# Minibinder variants against ribosomal protein eL30

The target is large ribosomal subunit protein eL30 from Methanomicrobiales.

Target sequence: MDFNTSLRRAIKTGKVILGQNETKDSIEKGSAKLVVVAANCPAEFSGYLSGKDGVKTYTYEGSGVQLGRACGKPFIVSALAIEESGDSDILTLSR

Starting binder sequence: SADREAETDLRWLDRERADLRAMGLLTRKVRRQIQILKKMGKDFLKKIRKVKSRRKRERLLAGFQEKFYANLEILENLIMEARSQ

Backbone model:
Amino acid sequence: MDFNTSLRRAIKTGKVILGQNETKDSIEKGSAKLVVVAANCPAEFSGYLSGKDGVKTYTYEGSGVQLGRACGKPFIVSALAIEESGDSDILTLSR
Amino acid sequence: SADREAETDLRWLDRERADLRAMGLLTRKVRRQIQILKKMGKDFLKKIRKVKSRRKRERLLAGFQEKFYANLEILENLIMEARSQ
């Protein structure tokens, strides 16, 4: 199953948090199980992630616009957090 | 619906502008591109209200979405340029 299909399923049947600040909140609360970042995610956020032990990350092969479009949103999504996979296999696509 | 999707786009653009201003990224180029996107959405809303055919409305929505995303990519590039300043 490709990533976009898994992401759409996670959005429909699980719990996905969109946005950099919202993703940080999810990480700080310990709710985030996978963090997805756009290929052009700002370096400040990538630096933040590298300082967080035990947070699984996945780099999306596309821009923030492309990731936003994959989520069905008309805005730029530089990062998102998967809190619940639902019926998707999205949590098995990371290390 | 087509109307609701365009209205949602316009609402998110206003939020994006406020966030960019707070981060110091609302340069003249970024502001202009947001204005272009807002005009596209408003013009689409005016146009789609006058179209009754379901087939024609779906075609117009698809065309609008492609143009909107293409211009949103331009905005993203301008934001990245602003970050490098």

All structures and binding outcomes here are computed predictions, not measurements.

## 1. M80N

What does M80N do to the strength of the complex?

Prediction: Nothing notable. Met80, on binder helix 3, only grazes target Asn40, and asparagine just brushes Asn40 and Pro42. The starting design remains the reference, the best design so far.

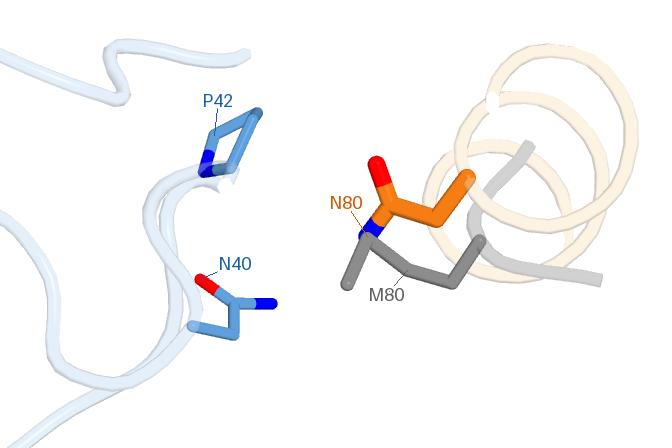
M80N beside target Asn40 and Pro42, with the old side chain gray, the new one orange and target residues blue. The close-ups each come from a single predicted structure, whose polar contacts are dashed; the text goes by what most predictions agree on, which may be fewer bonds.

## 2. E76N

Is E76N favourable or unfavourable for binding?

Prediction: Strongly unfavourable. Glu76, on binder helix 3, hydrogen-bonds to target Asn40 and the backbone of Gly64 and Val65, and packs against Gly64, Val65 and Ile76. The variant has no reliable bound model, perhaps because shorter, uncharged asparagine cannot sustain this network.

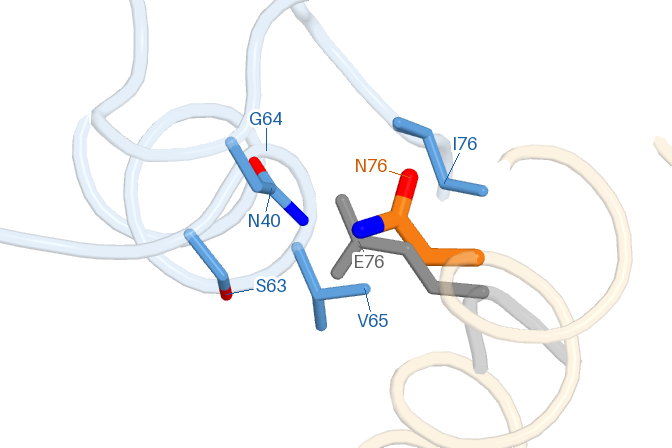
E76N with target Asn40, Ser63, Gly64, Val65 and Ile76.

## 3. F68L

Where does the F68L variant stand relative to the reference?

Prediction: Level with it. Phenylalanine and leucine both reach target Pro74 from binder helix 3, so this contact seems not to need an aromatic ring. The mutation is not kept.

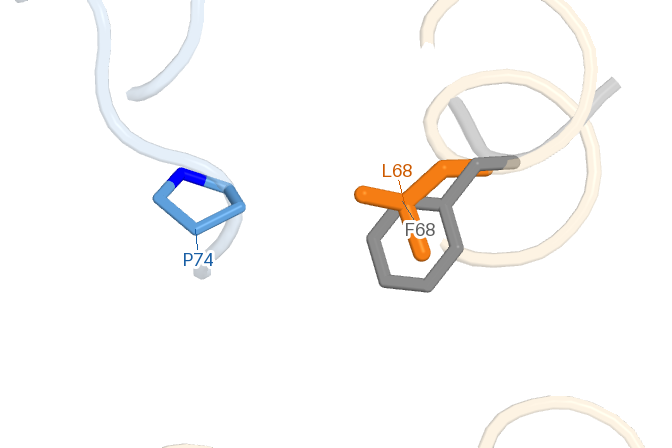
F68L beside target Pro74.

## 4. E5W

Say we engineer E5W into the binder. Gain, loss, or no real change in binding?

Prediction: Gain. Glu5, on binder helix 1, has no lasting target contact, whereas tryptophan rests on target Pro74, plausibly burying nonpolar surface. Binder Thr8 also meets that proline, while binder Tyr69 leaves it. This variant becomes the reference.

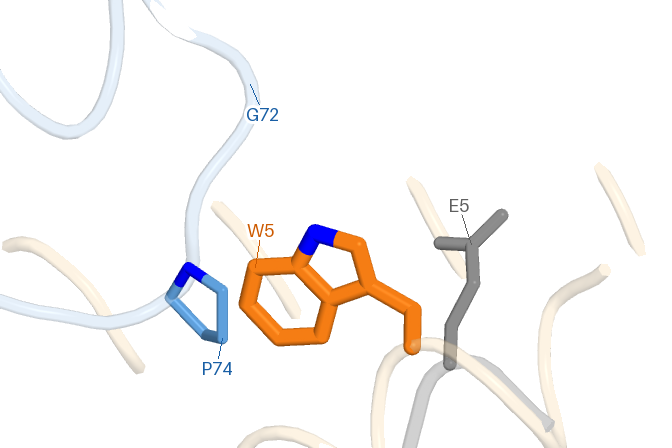
E5W with target Gly72 and Pro74.

## 5. Y69D

What does Y69D do to the strength of the complex?

Prediction: Weakens it greatly. Tyr69, on binder helix 3, lies against target Arg69 and hydrogen-bonds to the backbone of target Lys73. Aspartate is probably too short to do either job, and no convincing complex emerges.

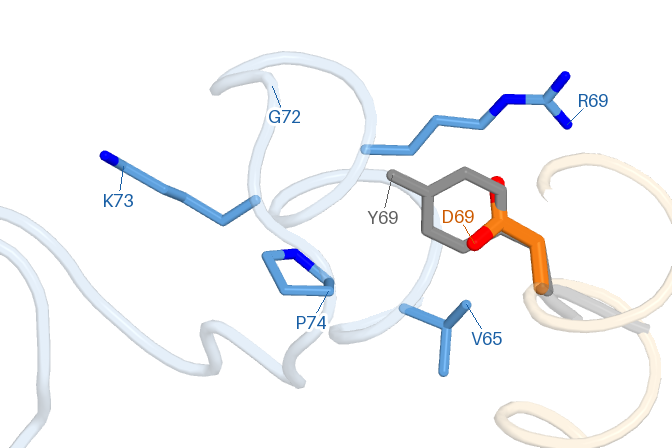
Y69D laid onto the reference pose, with target Val65, Arg69, Gly72, Lys73 and Pro74.

## 6. R11E

Is R11E favourable or unfavourable for binding?

Prediction: Strongly unfavourable. Arg11, on binder helix 1, has no steady partner on the target, yet the glutamate variant cannot be placed with confidence. The contacts do not explain this, though the charge reversal may matter.

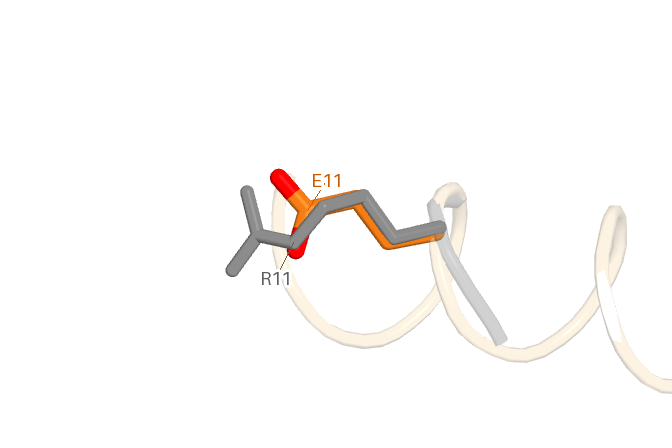
R11E laid onto the reference pose, with no target residue near enough to draw.

## 7. R15H

Where does the R15H variant stand relative to the reference?

Prediction: Far behind it. Arg15, on binder helix 1, forms a salt bridge with target Glu22. Histidine is shorter and mostly neutral, which may be why the variant lacks a dependable binding mode.

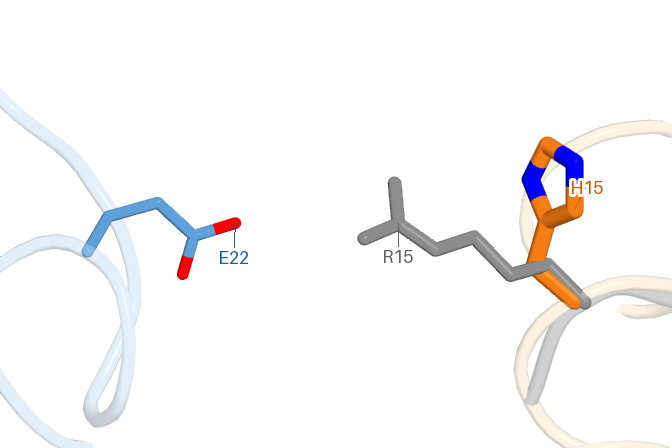
R15H laid onto the reference pose, with target Glu22.

## 8. W5D

Say we introduce W5D. Gain, loss, or no real change in binding?

Prediction: Loss. Binder Trp5 covers target Pro74, but aspartate makes no stable contact, probably because a small, charged group suits the nonpolar ring poorly. Binder Thr8 also loses the proline, although binder Tyr69 regains it.

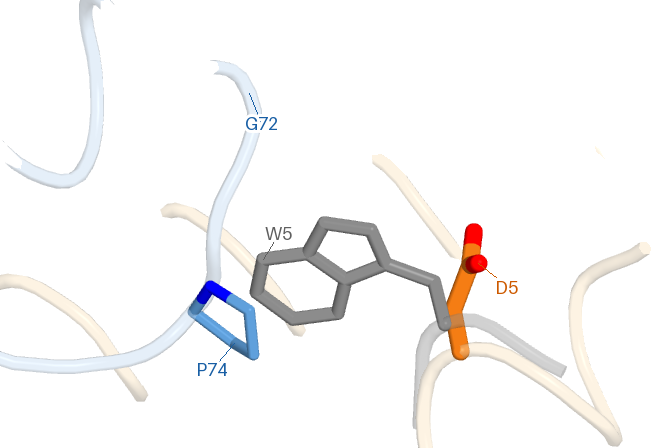
W5D with target Gly72 and Pro74.

## 9. R83T

What does R83T do to the strength of the complex?

Prediction: Weakens it greatly. Arg83, on binder helix 3, leans on target Pro42. Threonine may be too short to reach that far, and the model finds no trustworthy bound arrangement.

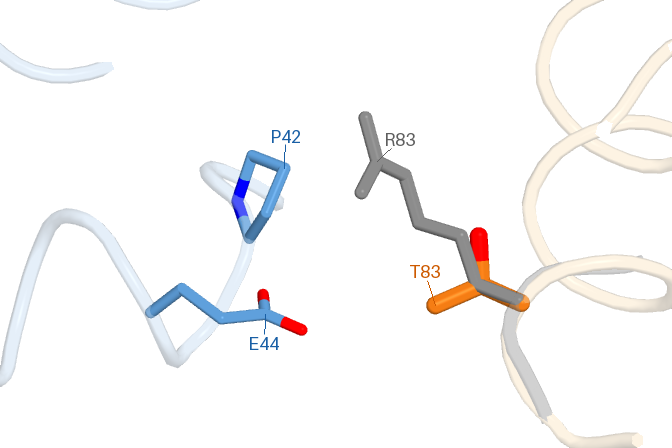
R83T laid onto the reference pose, with target Pro42 and Glu44.

## 10. E76Y

Is E76Y favourable or unfavourable for binding?

Prediction: Strongly unfavourable. The variant yields no credible complex. A bulky, neutral ring probably cannot reproduce the hydrogen bonds from binder Glu76 to target Asn40, Gly64 and Val65.

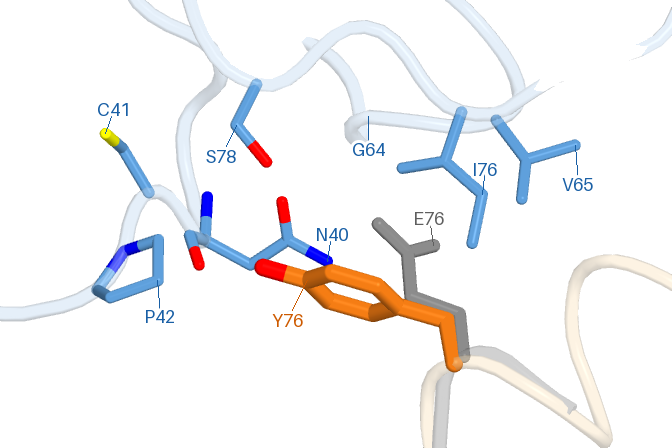
E76Y laid onto the reference pose, with target residues including Asn40, Gly64, Val65 and Ile76.

## 11. E76T

Where does the E76T variant stand relative to the reference?

Prediction: Far behind it. The binder's placement again becomes uncertain. Threonine can hydrogen-bond, but the site at target Asn40, Gly64 and Val65 appears to need glutamate's reach, its charge or both.

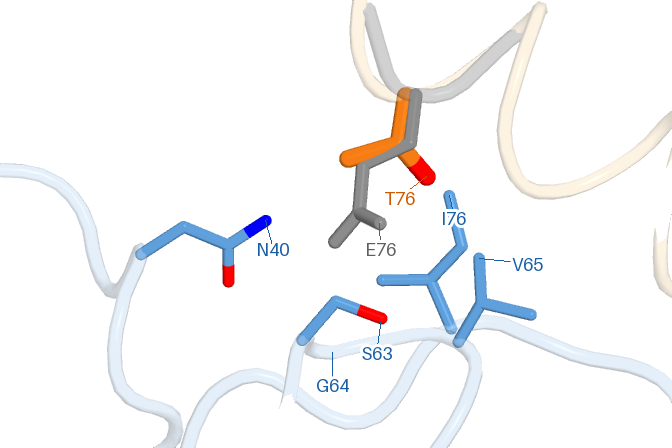
E76T laid onto the reference pose, with target Asn40, Ser63, Gly64, Val65 and Ile76.

## 12. W5Y

Say we engineer in W5Y. Gain, loss, or no real change in binding?

Prediction: A large loss. Binder Trp5 sits against target Pro74, while tyrosine gives no reliable bound structure. An aromatic ring alone is apparently not enough, and the contacts leave the size of the drop unexplained.

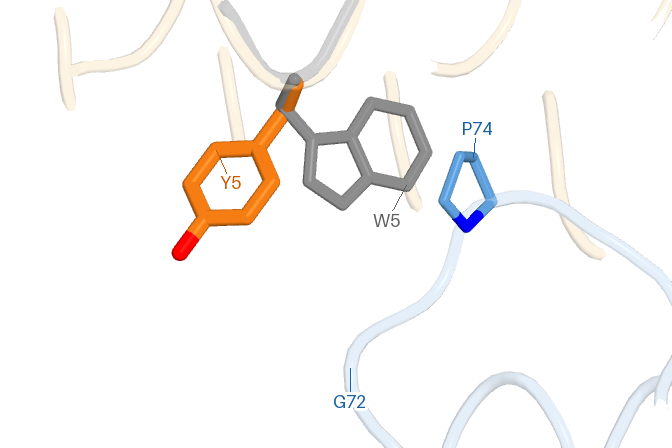
W5Y laid onto the reference pose, with target Gly72 and Pro74.

## 13. D9L

What does D9L do to the strength of the complex?

Prediction: Strengthens it. Both side chains meet target Pro74 from binder helix 1, but leucine presumably suits that nonpolar ring better than a carboxylate does. Binder Thr8 also gains contact with target Phe75. D9L joins E5W in the new reference.

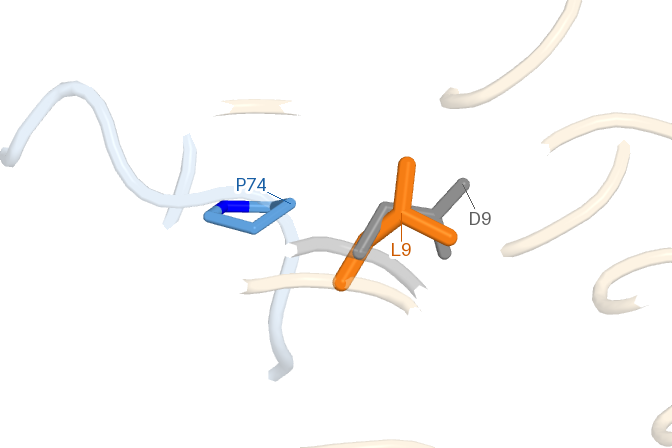
D9L beside target Pro74.

## 14. D19Q

Is D19Q favourable or unfavourable for binding?

Prediction: Neither; it looks neutral. This position on binder helix 1 makes no persistent target contact with either side chain. Binder Glu76 adds a hydrogen bond to target Ser63 without evident benefit, and the reference stays unchanged.

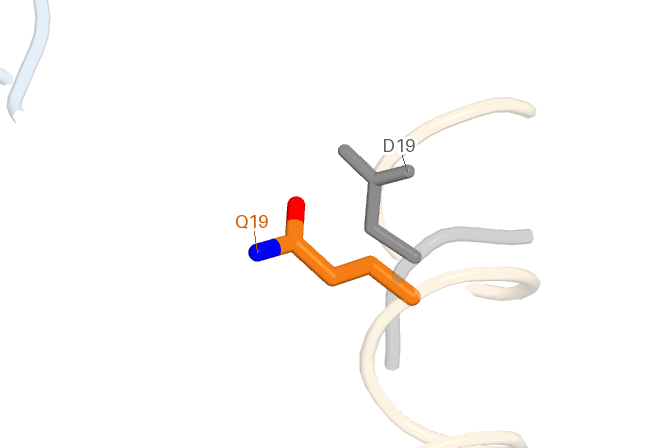
D19Q, with no target residue near enough to draw.

## 15. F68I

Where does the F68I variant stand relative to the reference?

Prediction: Ahead of it. Isoleucine gives up the contact between binder Phe68 and target Pro74. Binder Tyr69 gains packing against target Lys73, while binder Leu72 loses target Ile76. These shifts do not clearly explain the gain, though the interface may settle differently. F68I is carried forward.

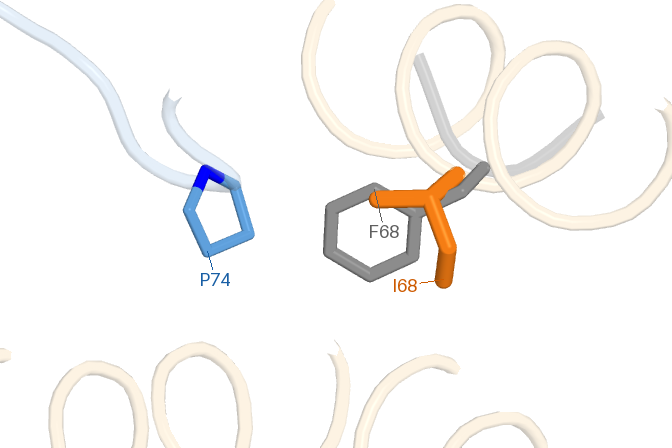
F68I with target Pro74.

## 16. R83Y

Say we introduce R83Y. Gain, loss, or no real change in binding?

Prediction: No real change. In this reference, binder Arg83 touches target Pro42 and forms a salt bridge with target Glu44. Tyrosine keeps only the proline contact, and binder Tyr69 loses its packing with target Lys73. Given the threonine result, reaching Pro42 seems more important than charge. Arg83 stays.

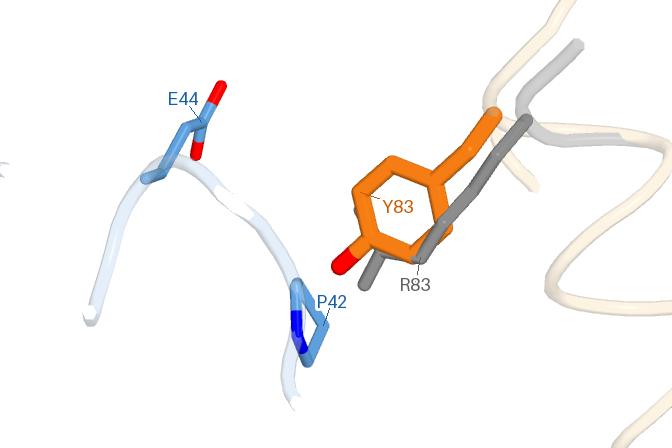
R83Y with target Pro42 and Glu44.

## 17. L9P

What does L9P do to the strength of the complex?

Prediction: Weakens it. Like leucine, proline contacts target Pro74, but binder Trp5 no longer rests against target Lys73. Lacking a backbone NH, proline may distort binder helix 1.

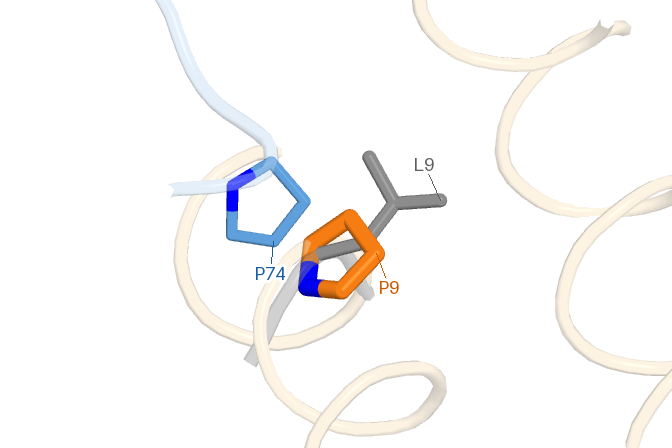
L9P beside target Pro74.

## 18. W5I

Is W5I favourable or unfavourable for binding?

Prediction: Neither; it looks neutral. Binder Trp5 now packs against target Lys73 and Pro74 and hydrogen-bonds to the Gly72 backbone. Isoleucine retains only Pro74, which seems sufficient here, while binder Tyr69 trades packing with target Lys73 for Val65. Trp5 stays.

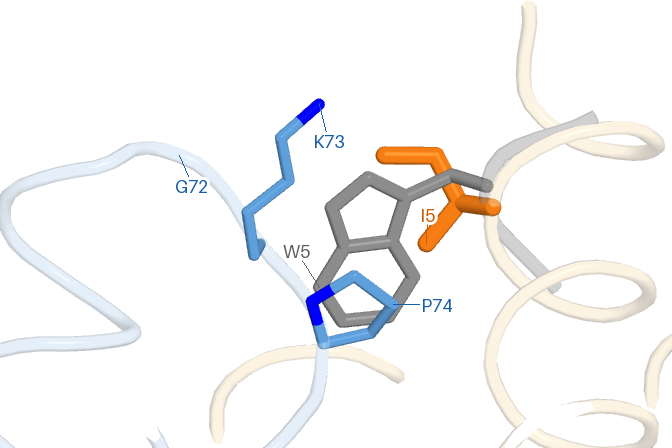
W5I with target Gly72, Lys73 and Pro74.

## The best design and what the target favours

The best design carries E5W, D9L and F68I. It is predicted to bind far better than the start, with a confidently modelled interface.

Final binder sequence: SADRWAETLLRWLDRERADLRAMGLLTRKVRRQIQILKKMGKDFLKKIRKVKSRRKRERLLAGFQEKIYANLEILENLIMEARSQ

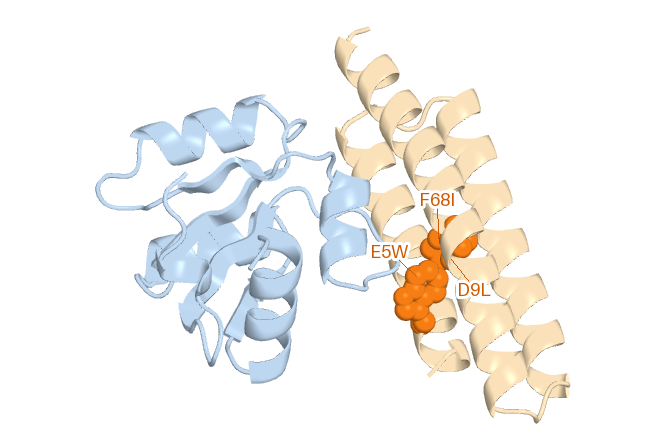
The whole final complex, with the target pale blue, the binder pale orange and the side chains changed by E5W, D9L and F68I as orange spheres.

On binder helix 3, the predictions favour glutamate at position 76, hydrogen-bonded to target Asn40, Ser63 and the Gly64 and Val65 backbone. They also favour tyrosine at 69, against target Arg69 and Lys73, and a large side chain at 83, arginine or tyrosine, that reaches target Pro42. Isoleucine is preferred at 68 despite having no steady target contact. Binder Glu66 pairs with target Arg69, and binder Leu72 and Glu73 touch target Val65, but no variant tests these positions.

On binder helix 1, the predictions favour nonpolar cover for the target loop around Pro74: tryptophan at 5, or isoleucine in the final background, and leucine at 9. Binder Thr8 and Trp12 extend this cover to target Phe75 and Ile76.

The predictions argue against replacing binder Glu76 and against aspartate at 5 or 69, tyrosine at 5, proline at 9 and threonine at 83. They also disfavour R11E and R15H, even though neither arginine is among the final design's steady contacts.